# Designing a minibinder against a Stormageddonvirus tail assembly chaperone

The surface this binder covers on the Stormageddonvirus tail assembly chaperone includes a largely hydrophobic patch of helices, an exposed strand edge and a neighbouring loop. The 77-residue binder meets it with two helices, a strand and a long loop. Every structure and every effect on binding described here comes from computation, not experiment.

Target sequence: MAEQGDPAQVLSGLGVGGMRPLAALEESRQAGEGFQAIAAFVDWLRNNGMGIGLRPVLPDARLIPLTDPAEDFAAAFYDIDIEALHADRAEYIYRQQAARGGRL

Starting binder: LPIREFLRKLARALARRPSRYAGRREEIDPADVPFEAETPESGFFILIYRANASPNKDETSAEVQRPFRALSRVIRQ

Co-folded model of the target and the binder:
């Protein structure tokens, strides 16, 4: 079976030596413009005095405002693990800084 | 993609993430909820609400539909 060096593996852990894959970040990048558009829409709602909330089906139930970061709604829409996404972003920044020789 | 279907998809994804949403609760006038979608499997309505009072739900609906139309072009599912 031929092994492929696939460019799509860049975010999956760079294909070499022990670095963990950044799978959630790759999912967010594959969602691309859609991910950003959802986050922008939630931000727009909030800038205009609106928001997204939940209301239990029960009688007299009150609104539960969802105050999560806008990106978390985009992640939820695309079924991306939010905690993993945040960890992947932090790790990507660390790797990017290390790769540039810039402990800057 | 209709806005209520967008909300339903969002709610289904949130239902797979248990109970992070036990935050503070607020009373809100139904007139301040231009969009609402039922999610039977989650036990919640997911909704867009206006935090500041608005006497006209239809005007709020139109206000939201414009930016949502732009979003809908991008997320074609």

All swaps are in the binder. Each trial is compared with the parent sequence, meaning the best design so far.

## The strand and the loops around it

Trial 1. What does p.Arg25Glu + p.Phe44Tyr do? Binder loop residue Arg25 lies against target Arg62 and Ile64, and strand residue Phe44 against target Leu54, Arg55 and Pro56.

Prediction: The pair is expected to help and is carried into the parent sequence. Tyr44 keeps the old ring's partners, Glu25 still touches target Arg62, and binder Tyr21 gains a hydrogen bond to target Asp68. Removing a positive charge beside Arg62 may contribute, though neither swap is tested alone.

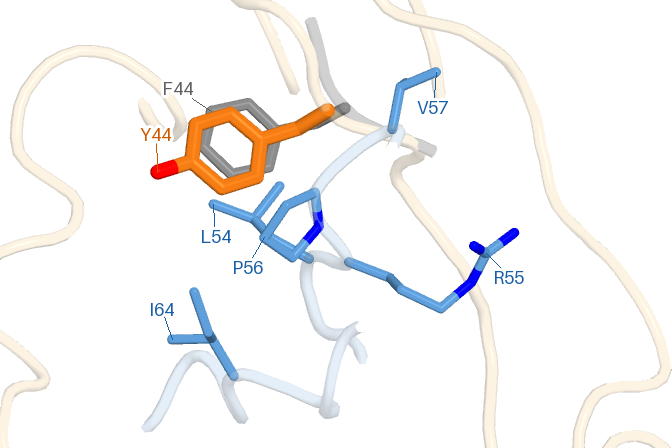
The p.Phe44Tyr swap beside target Leu54, Arg55 and Pro56, with the old side chain gray, the new one orange and target residues blue. Throughout, dashed lines are the polar contacts of just the one model drawn; the text goes by what most predictions agree on, which may be fewer bonds.

Trial 2. How does p.Tyr21Phe + p.Tyr49Trp fare? Binder Tyr21 packs against target Ile64, Leu66 and Asp68, hydrogen-bonding to the last. Strand residue Tyr49 covers target Gly51 to Gly53, Leu63 and Pro65.

Prediction: A predicted loss. Phe21, lacking the hydroxyl, only grazes Asp68, while Trp49 keeps its backbone bond to target Gly51 but leaves Gly53. The weakened loop contact is a plausible cause.

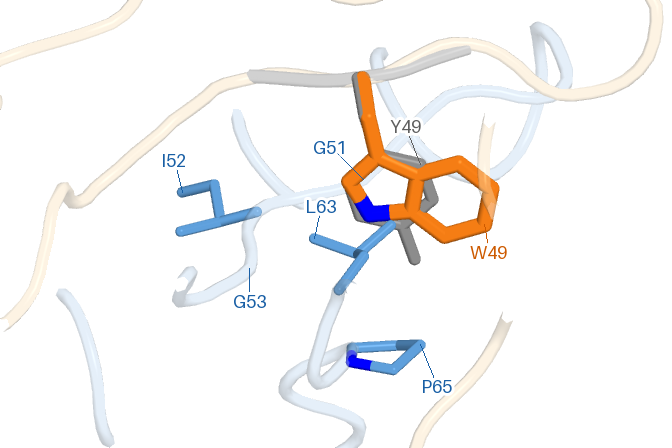
The p.Tyr49Trp swap with target Gly51, Ile52, Gly53, Leu63 and Pro65.

Trial 3. What follows from p.Glu27Arg + p.Glu36Leu + p.Ala51Val? Binder Glu27 brushes target Arg62, Glu36 forms a salt bridge with target Arg55, and Ala51 bonds through its backbone to target Gly49.

Prediction: These swaps are expected to hurt. Val51 adds packing on Gly49, but Leu36 loses the salt bridge and Arg27 brings positive charge near Arg62. Poorer charge matching probably outweighs the added packing.

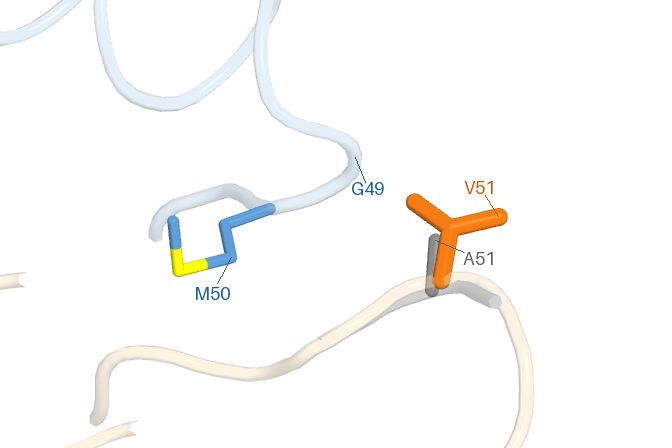
The p.Ala51Val swap near target Gly49 and Met50.

## The helical patch and the backbone pairing

Trial 4. What is the effect of p.Phe6Leu + p.Leu71Val? Phe6, in the binder's first helix, touches target Ile38, Phe41 and Phe77. Leu71, in the second, touches target Ala37, Ile38 and Phe41.

Prediction: The result is a predicted loss. Both smaller side chains let go of Ile38, suggesting that hydrophobic character is not enough without the reach to fill this patch.

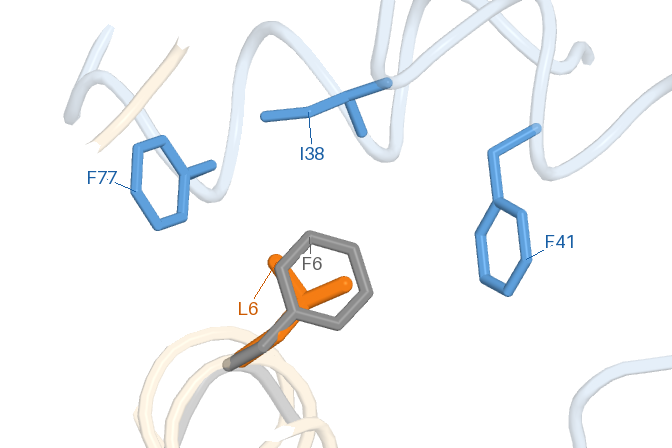
The p.Phe6Leu swap facing target Ile38, Phe41 and Phe77.

Trial 5. What happens with p.Glu26Trp + p.Val74His? Binder Glu26 pairs its backbone with target Leu63 and rests on Pro65, while helix residue Val74 meets target Glu33 and Ala37.

Prediction: Binding is expected to stay about level, and the parent sequence stands. Trp26 keeps the backbone bond and adds packing on Leu63, and His74 hydrogen-bonds to Glu33. These new contacts bring no clear benefit.

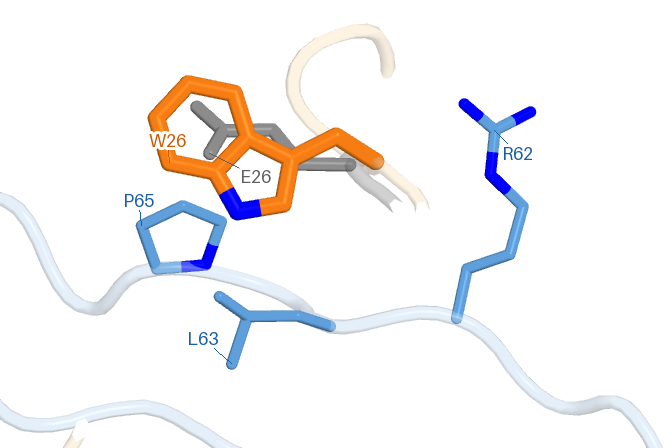
The p.Glu26Trp swap alongside target Arg62, Leu63 and Pro65.

Trial 6. How about p.Phe6Val + p.Arg24Gln + p.Leu47Met? Binder Phe6 spans target Ile38, Phe41 and Phe77, and loop residue Arg24 skims target Leu63, Pro65 and Thr67. Strand residue Leu47 contacts target Gly53, Arg55 and Leu63.

Prediction: The combination is expected to hurt. Gln24 and Met47 largely reproduce the old contacts, whereas Val6 reaches only Phe77. An underfilled helical patch seems the likeliest explanation.

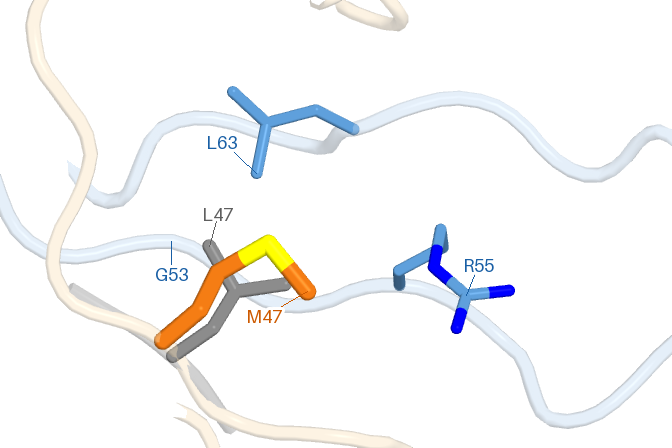
The p.Leu47Met swap with target Gly53, Arg55 and Leu63.

Trial 7. Where does p.Glu26Ala + p.Glu36Val lead? Binder Glu26 sits at target Leu63 and Pro65, and Glu36, on the first strand, pairs with the charge of target Arg55.

Prediction: To a predicted loss. Ala26 preserves its contacts and adds a backbone hydrogen bond to target Arg62, but Val36 has no lasting partner. Suspicion again falls on the missing salt bridge.

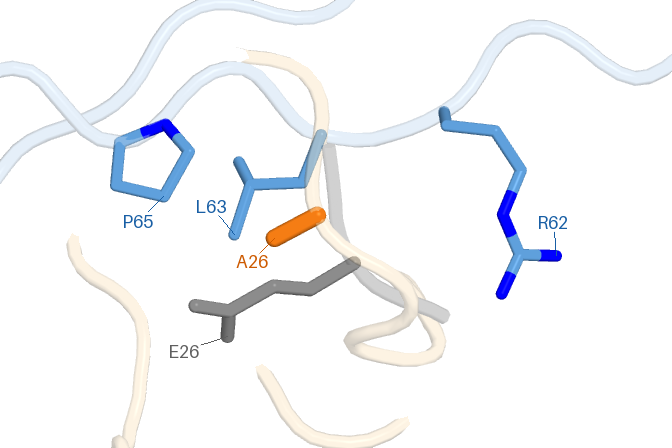
The p.Glu26Ala swap next to target Arg62, Leu63 and Pro65.

Trial 8. What does p.Phe6Trp + p.Glu36Asn do? Binder Phe6 nestles among target Ile38, Phe41 and Phe77, while Glu36 bridges to target Arg55.

Prediction: This pair is expected to hurt badly. Trp6 keeps those partners and also reaches target Ile52, while neutral Asn36 loses Arg55. The bulkier ring may strain the fit on top of the lost charge pair, but the effects cannot be separated.

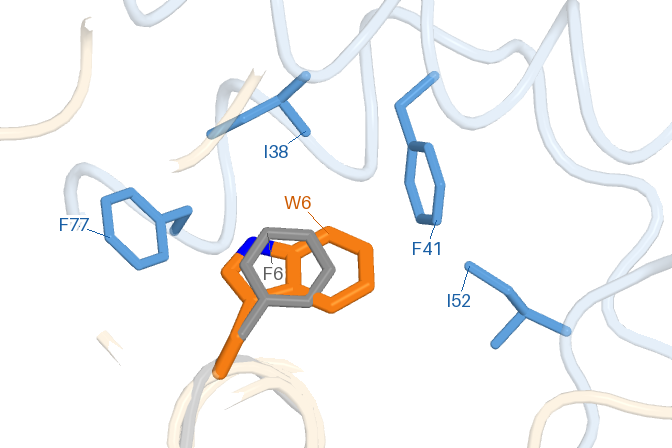
The p.Phe6Trp swap among target Ile38, Phe41, Ile52 and Phe77.

Trial 9. How does p.Phe6Asp + p.Glu26Lys compare? Binder Phe6 covers target Ile38, Phe41 and Phe77, and Glu26 lies along target Leu63 and Pro65.

Prediction: A large predicted loss. Lys26 retains the old contacts, but Asp6 makes no stable ones, and binder Leu10 parts from target Phe73. A carboxylate is costly to bury, which probably disrupts this hydrophobic cluster.

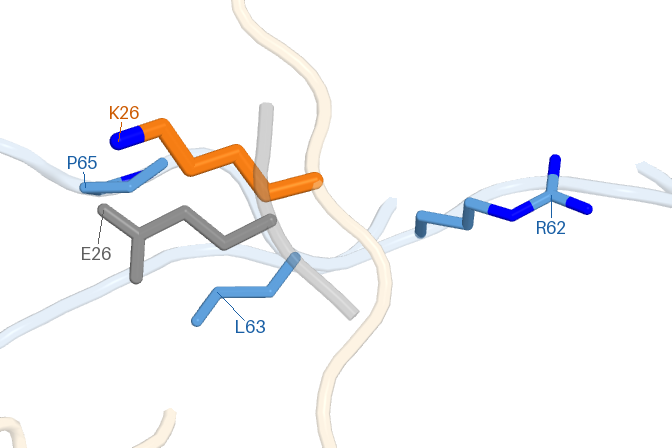
The p.Glu26Lys swap by target Arg62, Leu63 and Pro65.

Trial 10. What comes of p.Leu14Phe + p.Leu71Gln? Leu14, in the binder's first helix, touches target Leu66, Phe73 and Ala76. Binder Leu71 packs against target Ala37, Ile38 and Phe41.

Prediction: The two together are expected to hurt considerably. Phe14 keeps its partners and extends to target Asp68, while Gln71 disengages. The polar amide looks poorly suited to the nonpolar surface that leucine covers.

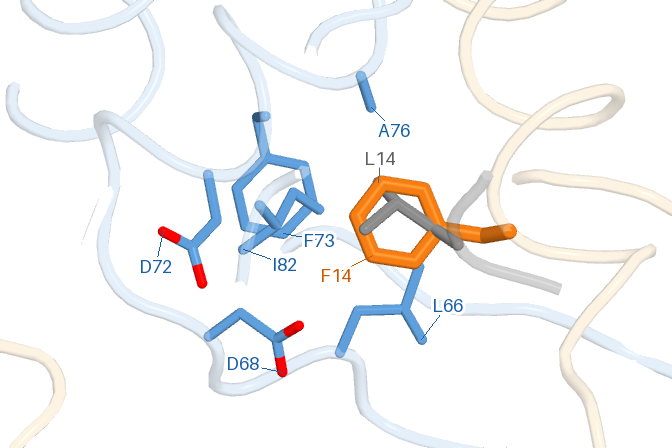
The p.Leu14Phe swap with target Leu66, Asp68, Phe73 and Ala76.

Trial 11. What about p.Arg24Val + p.Ile75Asp? Binder Arg24 lightly touches target Leu63, Pro65 and Thr67, and Ile75, in the second helix, rests on target Ile38 and Phe77.

Prediction: The predicted loss is large. Val24 stays peripheral, while Asp75 leaves Ile38 and only brushes target Phe77 and Tyr78. Charge at the hydrophobic patch is again the probable culprit.

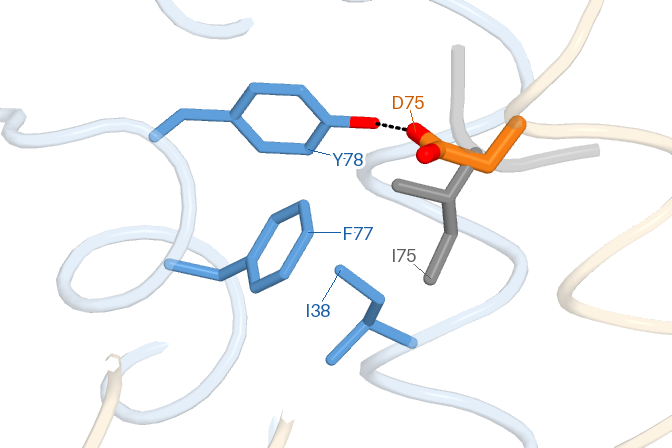
The p.Ile75Asp swap near target Ile38, Phe77 and Tyr78.

## Helix flanks, loop and strand

Trial 12. How does p.Lys9Leu + p.Glu63Arg + p.Gln77Trp fare? In the binder's helices, Lys9 leans on target Phe77 and Glu63 on target Trp44 and Met50. The binder's terminal Gln77 grazes target Tyr78.

Prediction: The set is expected to hurt. Leu9 and Trp77 both pack against target Phe77, and Arg63 trades its packing for a hydrogen bond to target Asn48. That trade may be unfavorable, but the contacts identify no clear cause.

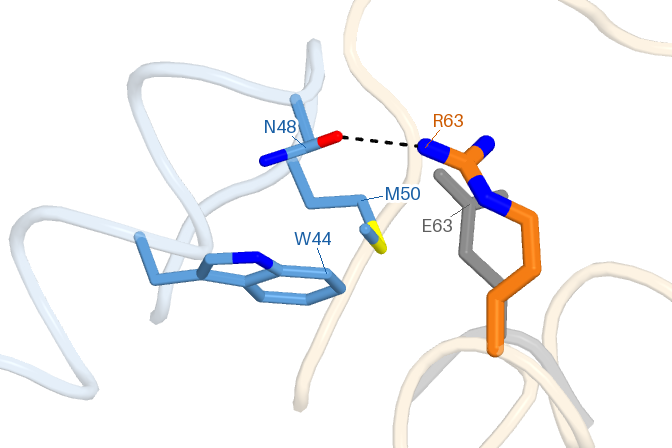
The p.Glu63Arg swap beside target Trp44, Asn48 and Met50.

Trial 13. What does p.Leu1Tyr + p.Arg20Asn bring? Binder Leu1 touches target Phe77, and loop residue Arg20 forms a salt bridge with target Asp68.

Prediction: Little change in predicted binding, so the parent sequence stays. Tyr1 keeps Phe77, and Asn20 packs against target Leu54 and Leu66. That packing may offset the loss of both the salt bridge and binder Tyr21's hydrogen bond to Asp68.

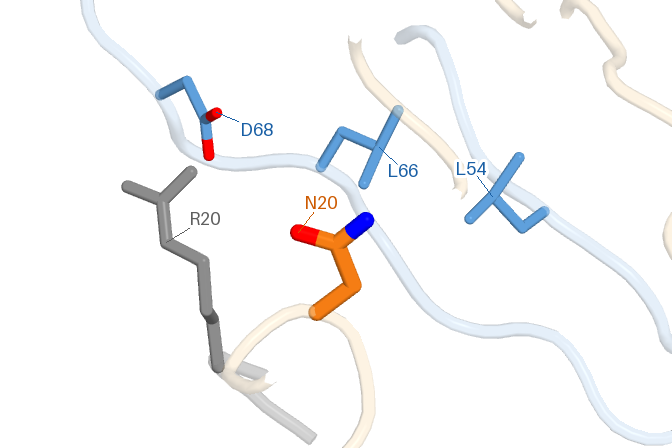
The p.Arg20Asn swap with target Leu54, Leu66 and Asp68.

Trial 14. What follows from p.Leu14Phe + p.Pro55Leu + p.Val64Ile? Binder Leu14 meets target Leu66, Phe73 and Ala76, and loop residue Pro55 has no regular partner. Helix residue Val64 contacts target Phe41, Leu45 and Met50.

Prediction: A predicted gain, and all three swaps enter the parent sequence. Phe14 adds target Asp68, Asp72 and Ile82, Leu55 stays off the interface, and Ile64 keeps Phe41 and Met50 but not Leu45. The ring's wider coverage is a plausible, unisolated contributor. Its presence here also points to Gln71 as the problem in trial 10.

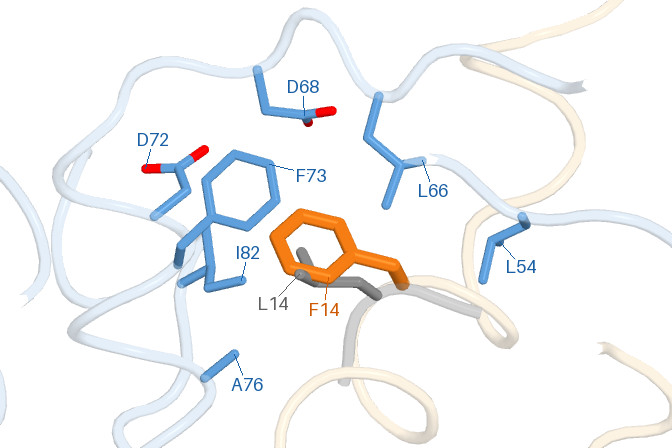
The p.Leu14Phe swap amid target Leu66, Asp68, Asp72, Phe73, Ala76 and Ile82.

Trial 15. What happens with p.Ile46Trp + p.Ala53Glu + p.Glu63Gln? Binder strand residue Ile46 packs against target Ile52 and Leu54, loop residue Ala53 has no settled contact, and Glu63 now only skims target Trp44.

Prediction: These swaps are expected to hurt substantially. Glu53 stays clear and Gln63 rests on Trp44. Trp46 extends to target Leu66 and Phe73, while binder Phe14 loses Leu66, so the two rings may compete for space.

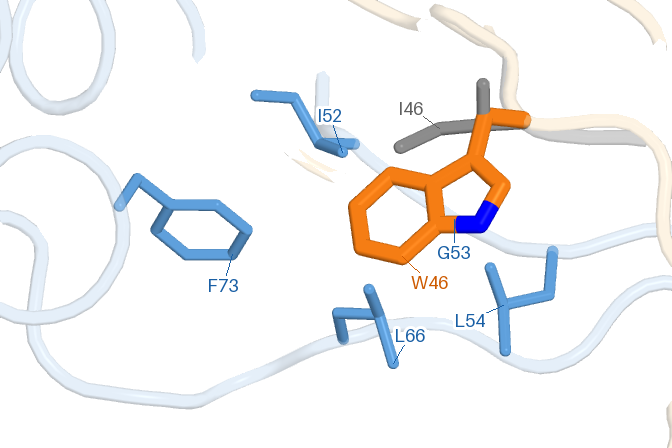
The p.Ile46Trp swap with target Ile52, Leu54, Leu66 and Phe73.

Trial 16. How does p.Leu47Lys + p.Arg50Lys compare? On the binder's strand, Leu47 pairs its backbone with target Gly53 and packs against it and Leu63. Arg50 just reaches target Gly49 and Met50.

Prediction: A large predicted loss. Lys50 packs on Met50, and Lys47 keeps its backbone bond but sets a positive charge near target Arg55. Binder Glu27 also loses a salt bridge to target Arg62. Repulsion at position 47 is the likely main cost.

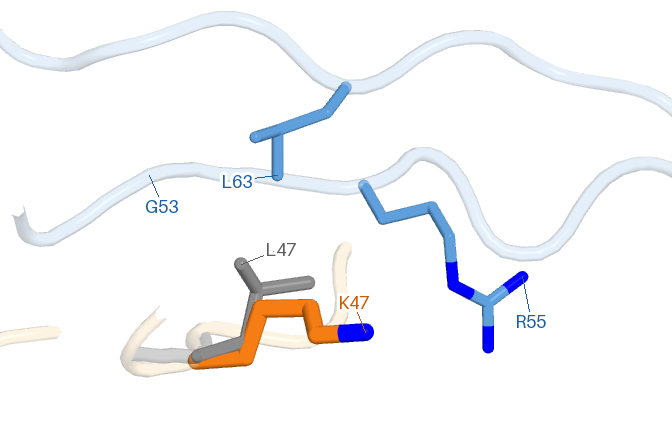
The p.Leu47Lys swap by target Gly53, Arg55 and Leu63.

## What this target wants from a binder

The best design comes from trial 14 and carries p.Leu14Phe + p.Arg25Glu + p.Phe44Tyr + p.Pro55Leu + p.Val64Ile. Its modelled interface is confident, with a large predicted gain over the start.

Final binder: LPIREFLRKLARAFARRPSRYAGREEEIDPADVPFEAETPESGYFILIYRANASLNKDETSAEIQRPFRALSRVIRQ

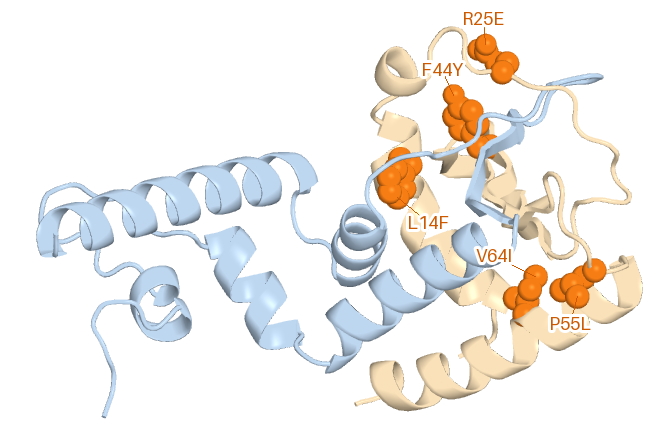
The whole final complex, with the target pale blue, the binder pale orange and side chains that differ from the start as orange spheres.

Because swaps are always tested together, preferences at single positions remain inferences. The predictions favor well-fitted hydrophobic side chains on the helical patch: binder Phe6, Leu71 and Ile75 around target Ile38, Phe41 and Phe77, with Ile64 nearby and Phe14 over target Phe73 and Ala76.

Along target Gly51 to Val57, they favor an intact backbone pairing, with aliphatic binder residues at 46 and 47 and tyrosines at 44 and 49. They also favor acidic binder residues near the target's arginines: Glu36 for Arg55, and Glu25 and Glu27 for Arg62. Binder Tyr21 suits target Asp68, though its hydrogen bond appears replaceable, and positions 1, 20, 26 and 74 seem to allow some variation.

The predictions argue against shrinking binder residues 6 and 71, placing polar or charged groups at 6, 71 or 75, crowding 6 or 46 with tryptophan, and bringing positive charge near target Arg55 or Arg62.